# Reading the interface between a minibinder and YigI

The starting design was a 92-residue minibinder that laid its first helix across the strands and loops of its target, the medium/long-chain acyl-CoA thioesterase YigI from Bacillota. All structures and binding effects described here, however believable, were computed and not measured.

Target sequence: MDKARIAKMERELQCNPYDRFMQFHVLKADEDDTELVFHNVGTKWGNPNGTLYGGVLYSMADSAMETACAVAGKAVLTLDLAMNYLRPALADTVICAKTHILHNGRTTMVVVCDFYDDSDRYLAHGKGTYFVTGAYQYQSDKGETADEG

Starting binder sequence: NRQRRLVEETRALPAKVRYIYLMMMKDDDSEGNERFGRKLKRFKAKYKEAGERYPEPSPEGIRVYEELLAEAKELLREAQALAAEVERRRAQ

A model of the two together, with the target as the first chain:
């Protein structure tokens, strides 16, 4: 069942200070369907017209794609990440980043990410290429298992 | 002024309720949670219709948004109660 994996990946995501600061959270953690959620409260993350800064979605895409790679067992570094912004992300909305792995290789991962708000408006599309540095190492497990001996 | 304030307050609550619902559903997909999701979807439709029908302040608009705000607050309380129940089930 994916509930245990969601909880595990949530703990991993919250180990990253940037993701914790942004309050990105894991909604799904399946090999072919990893999703993050972000609550865009007020205008904190955007301009006075209520439009979210594009850099926020860019960083959410990077976090979501790296999480998808981790679900697939891969530790990665970002090589390239490109975004197409299709509709403005509005204040006081919930934004979901939905990933799909296009290529799961030994040395490279190619992942796409599609953004939707809570009215199912399609906001943005991202594509990232990642260099595989090794097998994914769970940071949250270090605290739980390091002292068992 | 009054209607504008009601519109602003009412706008923020549905997003908060939706966020709680999504976080709750990742941990629990019971029928009660799914029924709540349908209730929230219907509320969002009413909120959209009100914005289209009452773009300018009016006595009718104020009454409609007062009713929407009350409904949104009830949805928030219900979402929080369901989320707490999900947490209790996880803790046993």

Early in helix 1, binder A12, A15 and R18 rested against target D92, T93 and D118, respectively. In the middle, binder Y19 lay on target V37 and H39 and hydrogen-bonded to target H25, while binder L22 met target L27 and binder M23 met target H25. At the far end, binder K26 and D27 reached the target's N-terminal helix. From helix 2, binder K44 hydrogen-bonded to the backbone of target D118.

Each step made one edit to the binder and was judged against the reference, the best design up to that point.

## The two ends of the contact helix

The first step changed K to I at position 26. The lysine had leaned on target I6 and formed a salt bridge with target E10. The modelled interface deteriorated, and the edit was dropped. The variant could not be placed reliably on the target, but a likely cause was that isoleucine offered neither the reach nor the positive charge to pair with the glutamate.

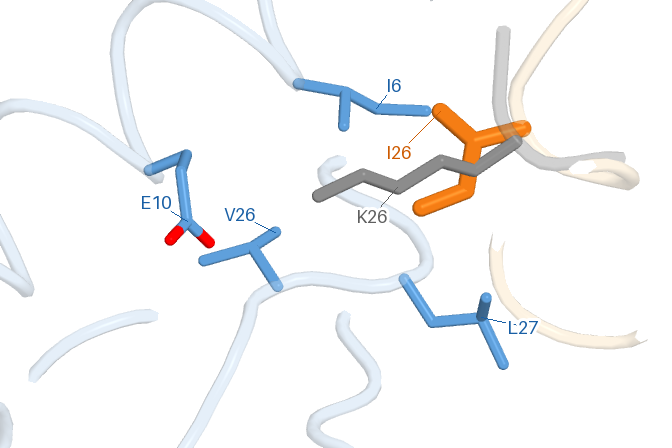
K to I at position 26, overlaid on the earlier design's pose, with the old side chain in gray, the new one in orange, and target I6, E10, V26 and L27 in blue. Throughout, dashed lines are the polar contacts of just the one model drawn; the text counts only contacts that most of the models share.

Next came A to T at position 12, where the alanine had sat against target D92. This variant came out behind in the prediction, so alanine stayed. No trustworthy pose emerged. Possibly the threonine hydroxyl was poorly accommodated, since a polar group at an interface must give up water and needs a well-placed partner in return.

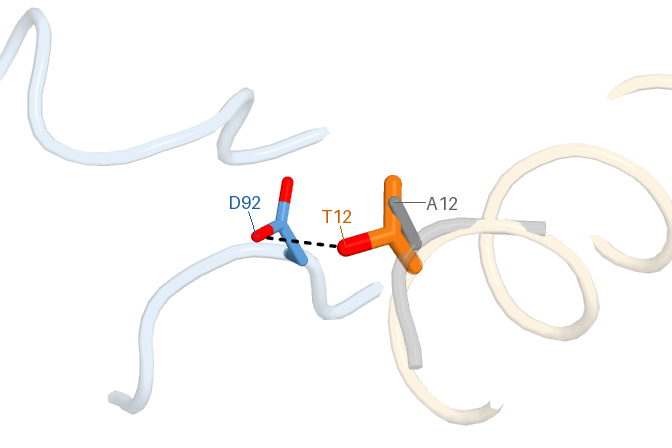
A to T at position 12, beside target D92.

The third step changed D to V at position 27, whose aspartate had been linked to target K3 by a backbone hydrogen bond. The modelled interface improved greatly, and this variant became the reference. The valine only grazed target K3, so direct contacts did not explain the gain. Removing a charge from the binder's acidic run of D27, D28 and D29 may have eased local repulsion.

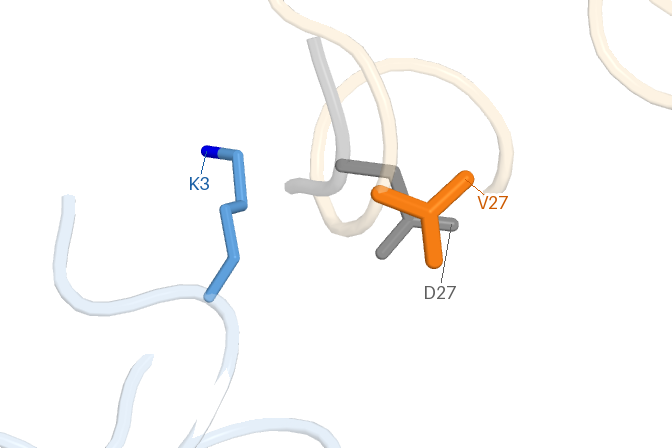
D to V at position 27, beside target K3.

## Along helix 1 and into the following loop

The edit of R to F at position 11 replaced an arginine that had lightly brushed target A91, D92 and T93. The variant fell far behind in the prediction and was set aside. Its placement was uncertain, but a rigid, nonpolar ring plausibly suited the surroundings of acidic target D92 less than a flexible, positive side chain did.

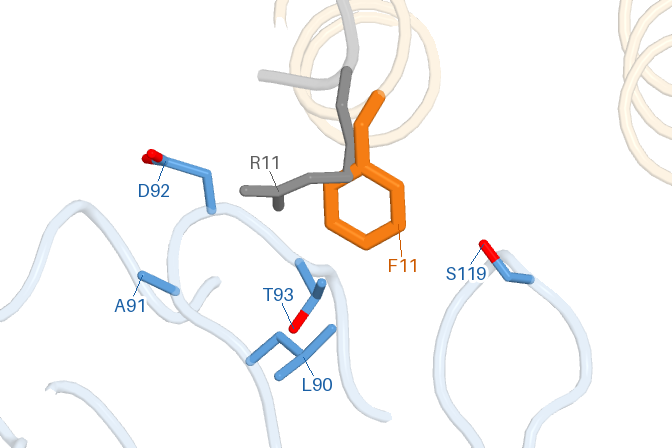
R to F at position 11, with target L90, A91, D92, T93 and S119.

In the middle of the helix, L to F at position 22 altered the residue nestled against target L27. The modelled interface deteriorated sharply, and leucine was retained. There was no dependable pose to inspect. Since both side chains were hydrophobic, the probable difficulty was the size and flat shape of the ring.

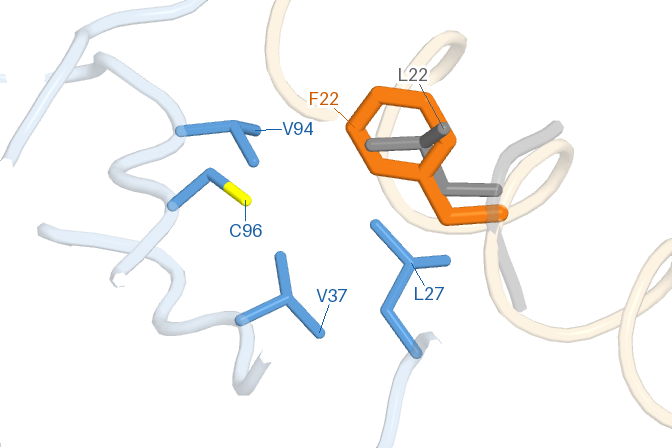
L to F at position 22, with target L27, V37, V94 and C96.

The sixth step, D to P at position 29, fell in the loop after helix 1. The aspartate had lain against target K3 and made a salt bridge with it. Proline came out behind in the prediction and was not kept. It scarcely reached target K3, and the missing charge pair offered the simplest explanation.

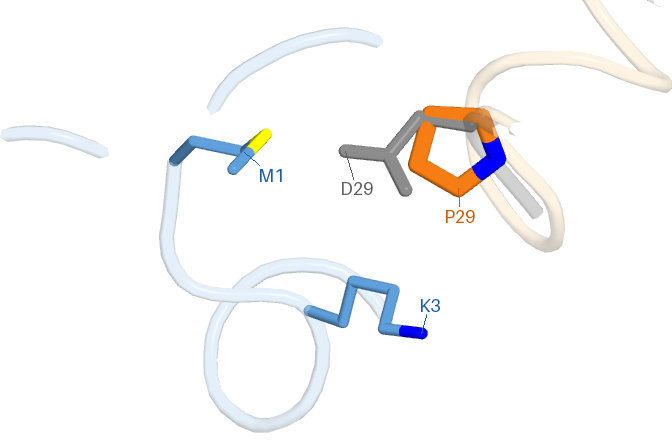
D to P at position 29, with target M1 and K3.

## The target's acidic patches

The edit of P to H at position 14 replaced a proline that had no consistent contact with the target. The modelled interface improved, and H14 joined V27 in the reference. The histidine lay against target D118 and hydrogen-bonded to it. Elsewhere, binder R18 gained contact with target V94 and binder K44 formed a salt bridge with target D120, while binder K16 lost its packing against target H39. The new polar contact probably helped, and removing a proline from the helix may have contributed too.

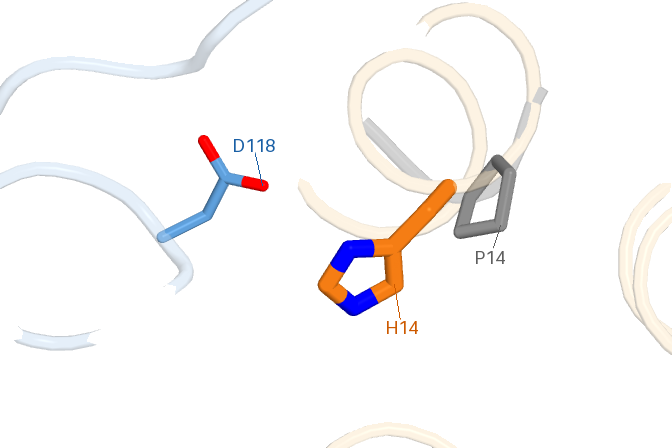
P to H at position 14, beside target D118.

The eighth step changed K to R at position 26. In this reference, the lysine touched target I6, paired with target E10 and hydrogen-bonded to the backbone of target V26. The prediction was essentially level, so the reference stood. Arginine preserved those interactions and also reached target L27, while binder R18 lost contact with target V94. Together with the isoleucine result, this suggested that a long, positive side chain was what mattered.

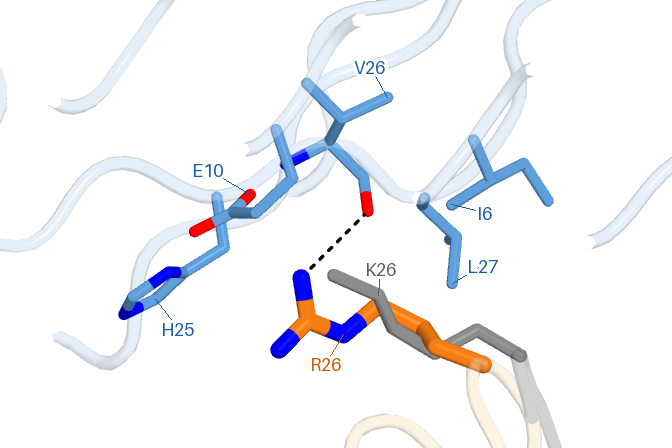
K to R at position 26, with target I6, E10, H25, V26 and L27.

Then came H to M at position 14, exchanging the histidine that touched and hydrogen-bonded to target D118. The modelled interface deteriorated, and histidine remained. Methionine found no lasting partner on the target. Binder R18 also lost target V94, although binder R11 gained a hydrogen bond to the backbone of target D92. Because methionine is a good helix former, the result implied that histidine had supplied more than relief from proline, most likely its bond to the aspartate.

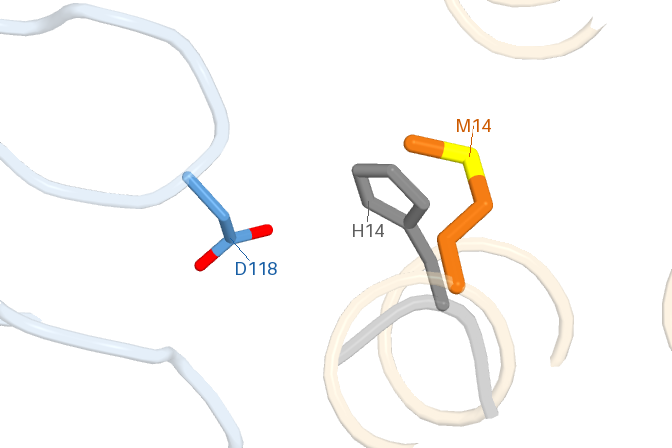
H to M at position 14, beside target D118.

The tenth step was A to V at position 12, again replacing the alanine that rested on target D92. The variant came out neither ahead nor behind in the prediction and was not carried forward. Valine kept that contact, and binder R11 gained a hydrogen bond to the backbone of target D92. However, binder H14 lost its hydrogen bond to target D118, and binder A15 and R18 slipped off target T93 and V94, respectively. Since valine and threonine have similar shapes, the earlier setback here seemed due more to the hydroxyl than to bulk.

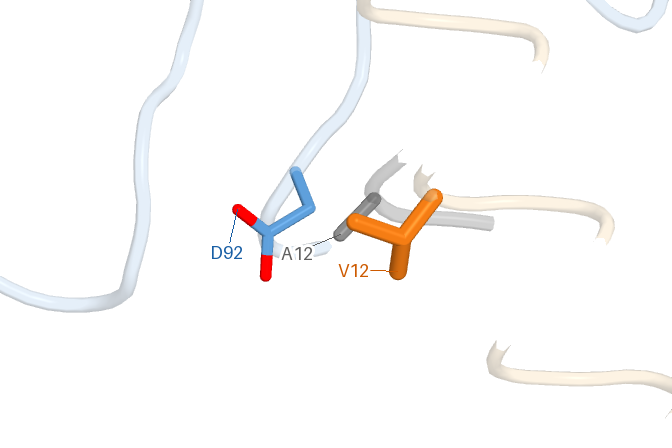
A to V at position 12, beside target D92.

The edit of R to T at position 18 replaced an arginine that had stretched across target V94 and D118. This variant came out far ahead in the prediction and became the reference, now carrying H14, T18 and V27. Threonine touched only target D118, so the contacts alone did not account for the gain. A compact side chain may have fitted this spot with less crowding, or given up less freedom of movement.

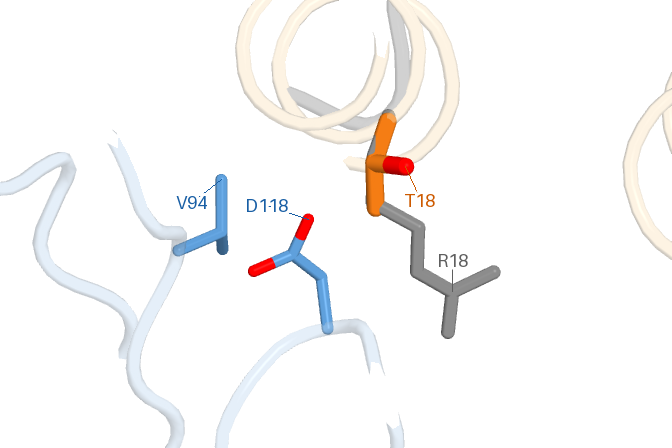
R to T at position 18, with target V94 and D118.

## Over the target's strands

The twelfth step changed M to F at position 23, where methionine had lain against target H25. A large deterioration of the modelled interface followed, and the edit was discarded. Phenylalanine still contacted target H25, leaving no lost partner to blame. Perhaps the stiff ring could not adapt to the surface as the flexible methionine had.

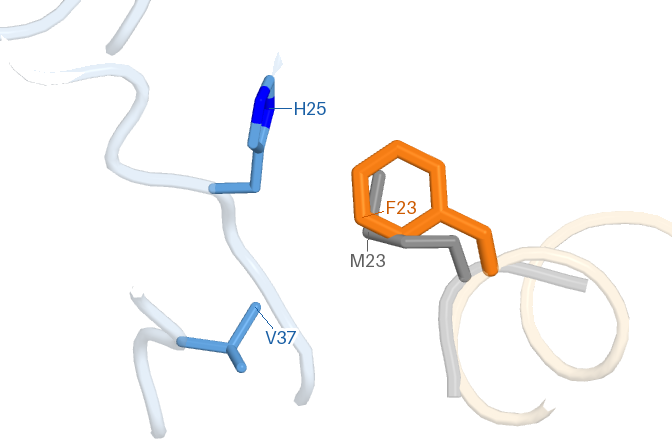
M to F at position 23, with target H25 and V37.

The next edit, M to Y at position 23, replaced the same methionine against target H25. It finished far behind in the prediction, and methionine stayed. Tyrosine kept the contact, and binder A15, K16 and T18 gained packing against target D92, H39 and V94, respectively. Meanwhile, binder R11 came away from target L90 and T93, and binder H14 lost its hydrogen bond to target D118. These distant changes hinted at a shift of the helix, and both aromatic variants pointed to a poor fit for rings here.

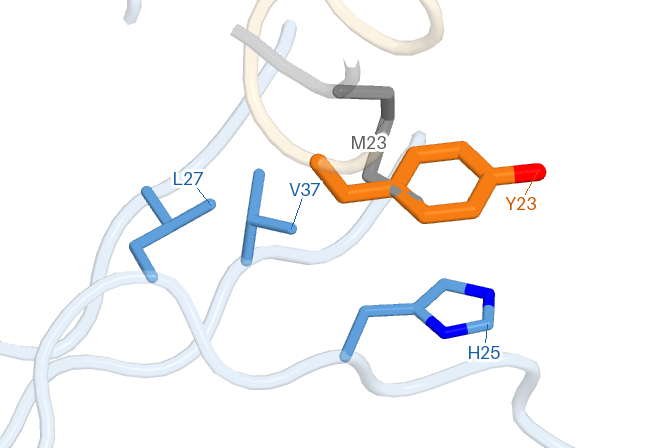
M to Y at position 23, with target H25, L27 and V37.

## The rim of the interface

In the binder's loop, D to P at position 28 replaced an aspartate in only glancing contact with target K3. The modelled interface held about steady, and the reference was unchanged. Proline settled against target K3, binder V27 gained a backbone hydrogen bond to that lysine, and binder K26 gained contact with target I6. Binder D29, however, lost both its packing and its salt bridge with target K3, so gains and losses may have cancelled.

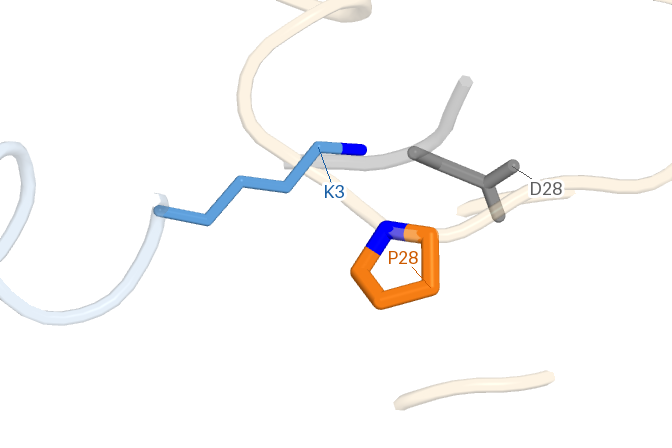
D to P at position 28, beside target K3.

The fifteenth step changed K to S at position 16, where the lysine had just skimmed target H39. The two designs were roughly tied in the prediction, and lysine was left in place. Serine made equally faint contact with target H39, suggesting that this position contributed little.

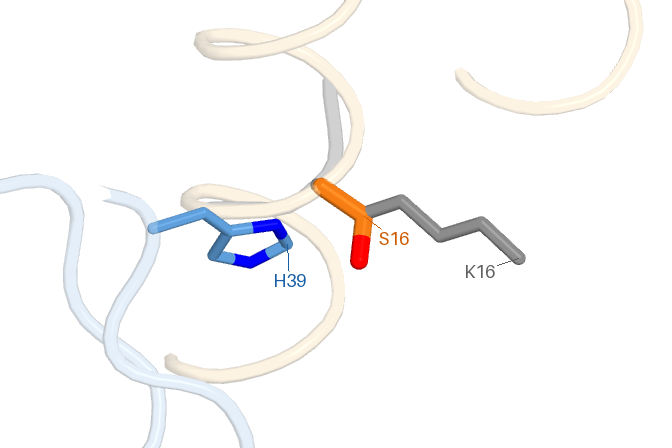
K to S at position 16, beside target H39.

The edit of K to R at position 26 was then made in the reference containing T18. Here the lysine paired with target E10 and hydrogen-bonded to the backbone of target V26. The modelled interface neither improved nor deteriorated appreciably, so lysine remained. Arginine kept those interactions and added packing against target I6 and L27, while binder A15 gained a backbone hydrogen bond to target D118. Once the charge pair was in place, the added contacts apparently mattered little.

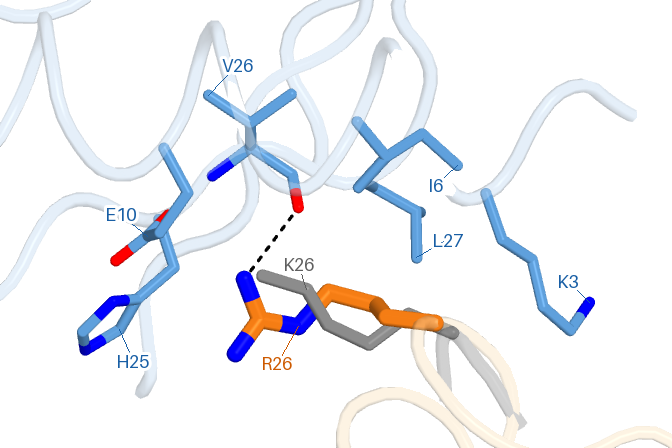
K to R at position 26, with target K3, I6, E10, H25, V26 and L27.

## The whole interface

The best design overall combined D to V at position 27, P to H at position 14 and R to T at position 18. It came out far ahead of the start in the prediction, with a confidently modelled interface.

Final binder sequence: NRQRRLVEETRALHAKVTYIYLMMMKVDDSEGNERFGRKLKRFKAKYKEAGERYPEPSPEGIRVYEELLAEAKELLREAQALAAEVERRRAQ

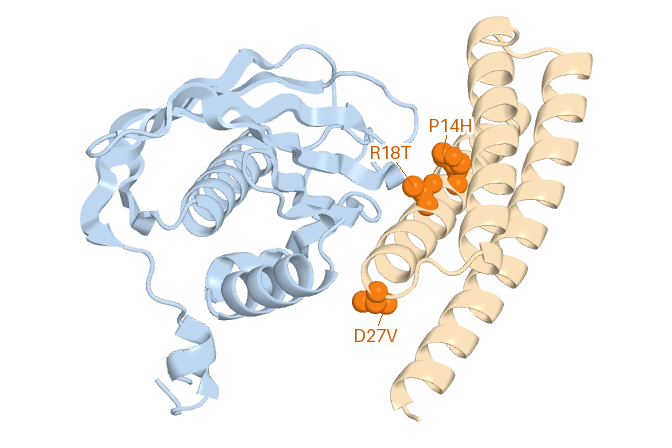
The final complex, with the target in pale blue, the binder in pale orange and the side chains that differ from the start as orange spheres.

The predictions favored a helix with a closely fitted, largely nonpolar middle: binder Y19 on target V37, H39 and V94, binder L22 on target L27, and binder M23 on target H25. Nearby, binder A15 met target T93, and position 12 accepted nonpolar alanine or valine against target D92. Binder A15 and Y19 were never edited, so their importance was inferred from structure alone. The same held for binder K44 and K48, which formed salt bridges from helix 2 to target D120.

Around that middle, the predictions favored polar and charged partners. These were histidine at position 14 and compact threonine at 18 against target D118, arginine at 11 beside target L90, A91 and T93, lysine or arginine at 26 for target E10, and aspartate at 29 for target K3. Valine was preferred to aspartate at 27, while positions 16 and 28 tolerated the edits tried. The choices to avoid, for predicted binding, were aromatic rings at binder positions 11, 22 and 23, threonine at 12, methionine in place of histidine at 14, and loss of the complementary charge at 26 or 29.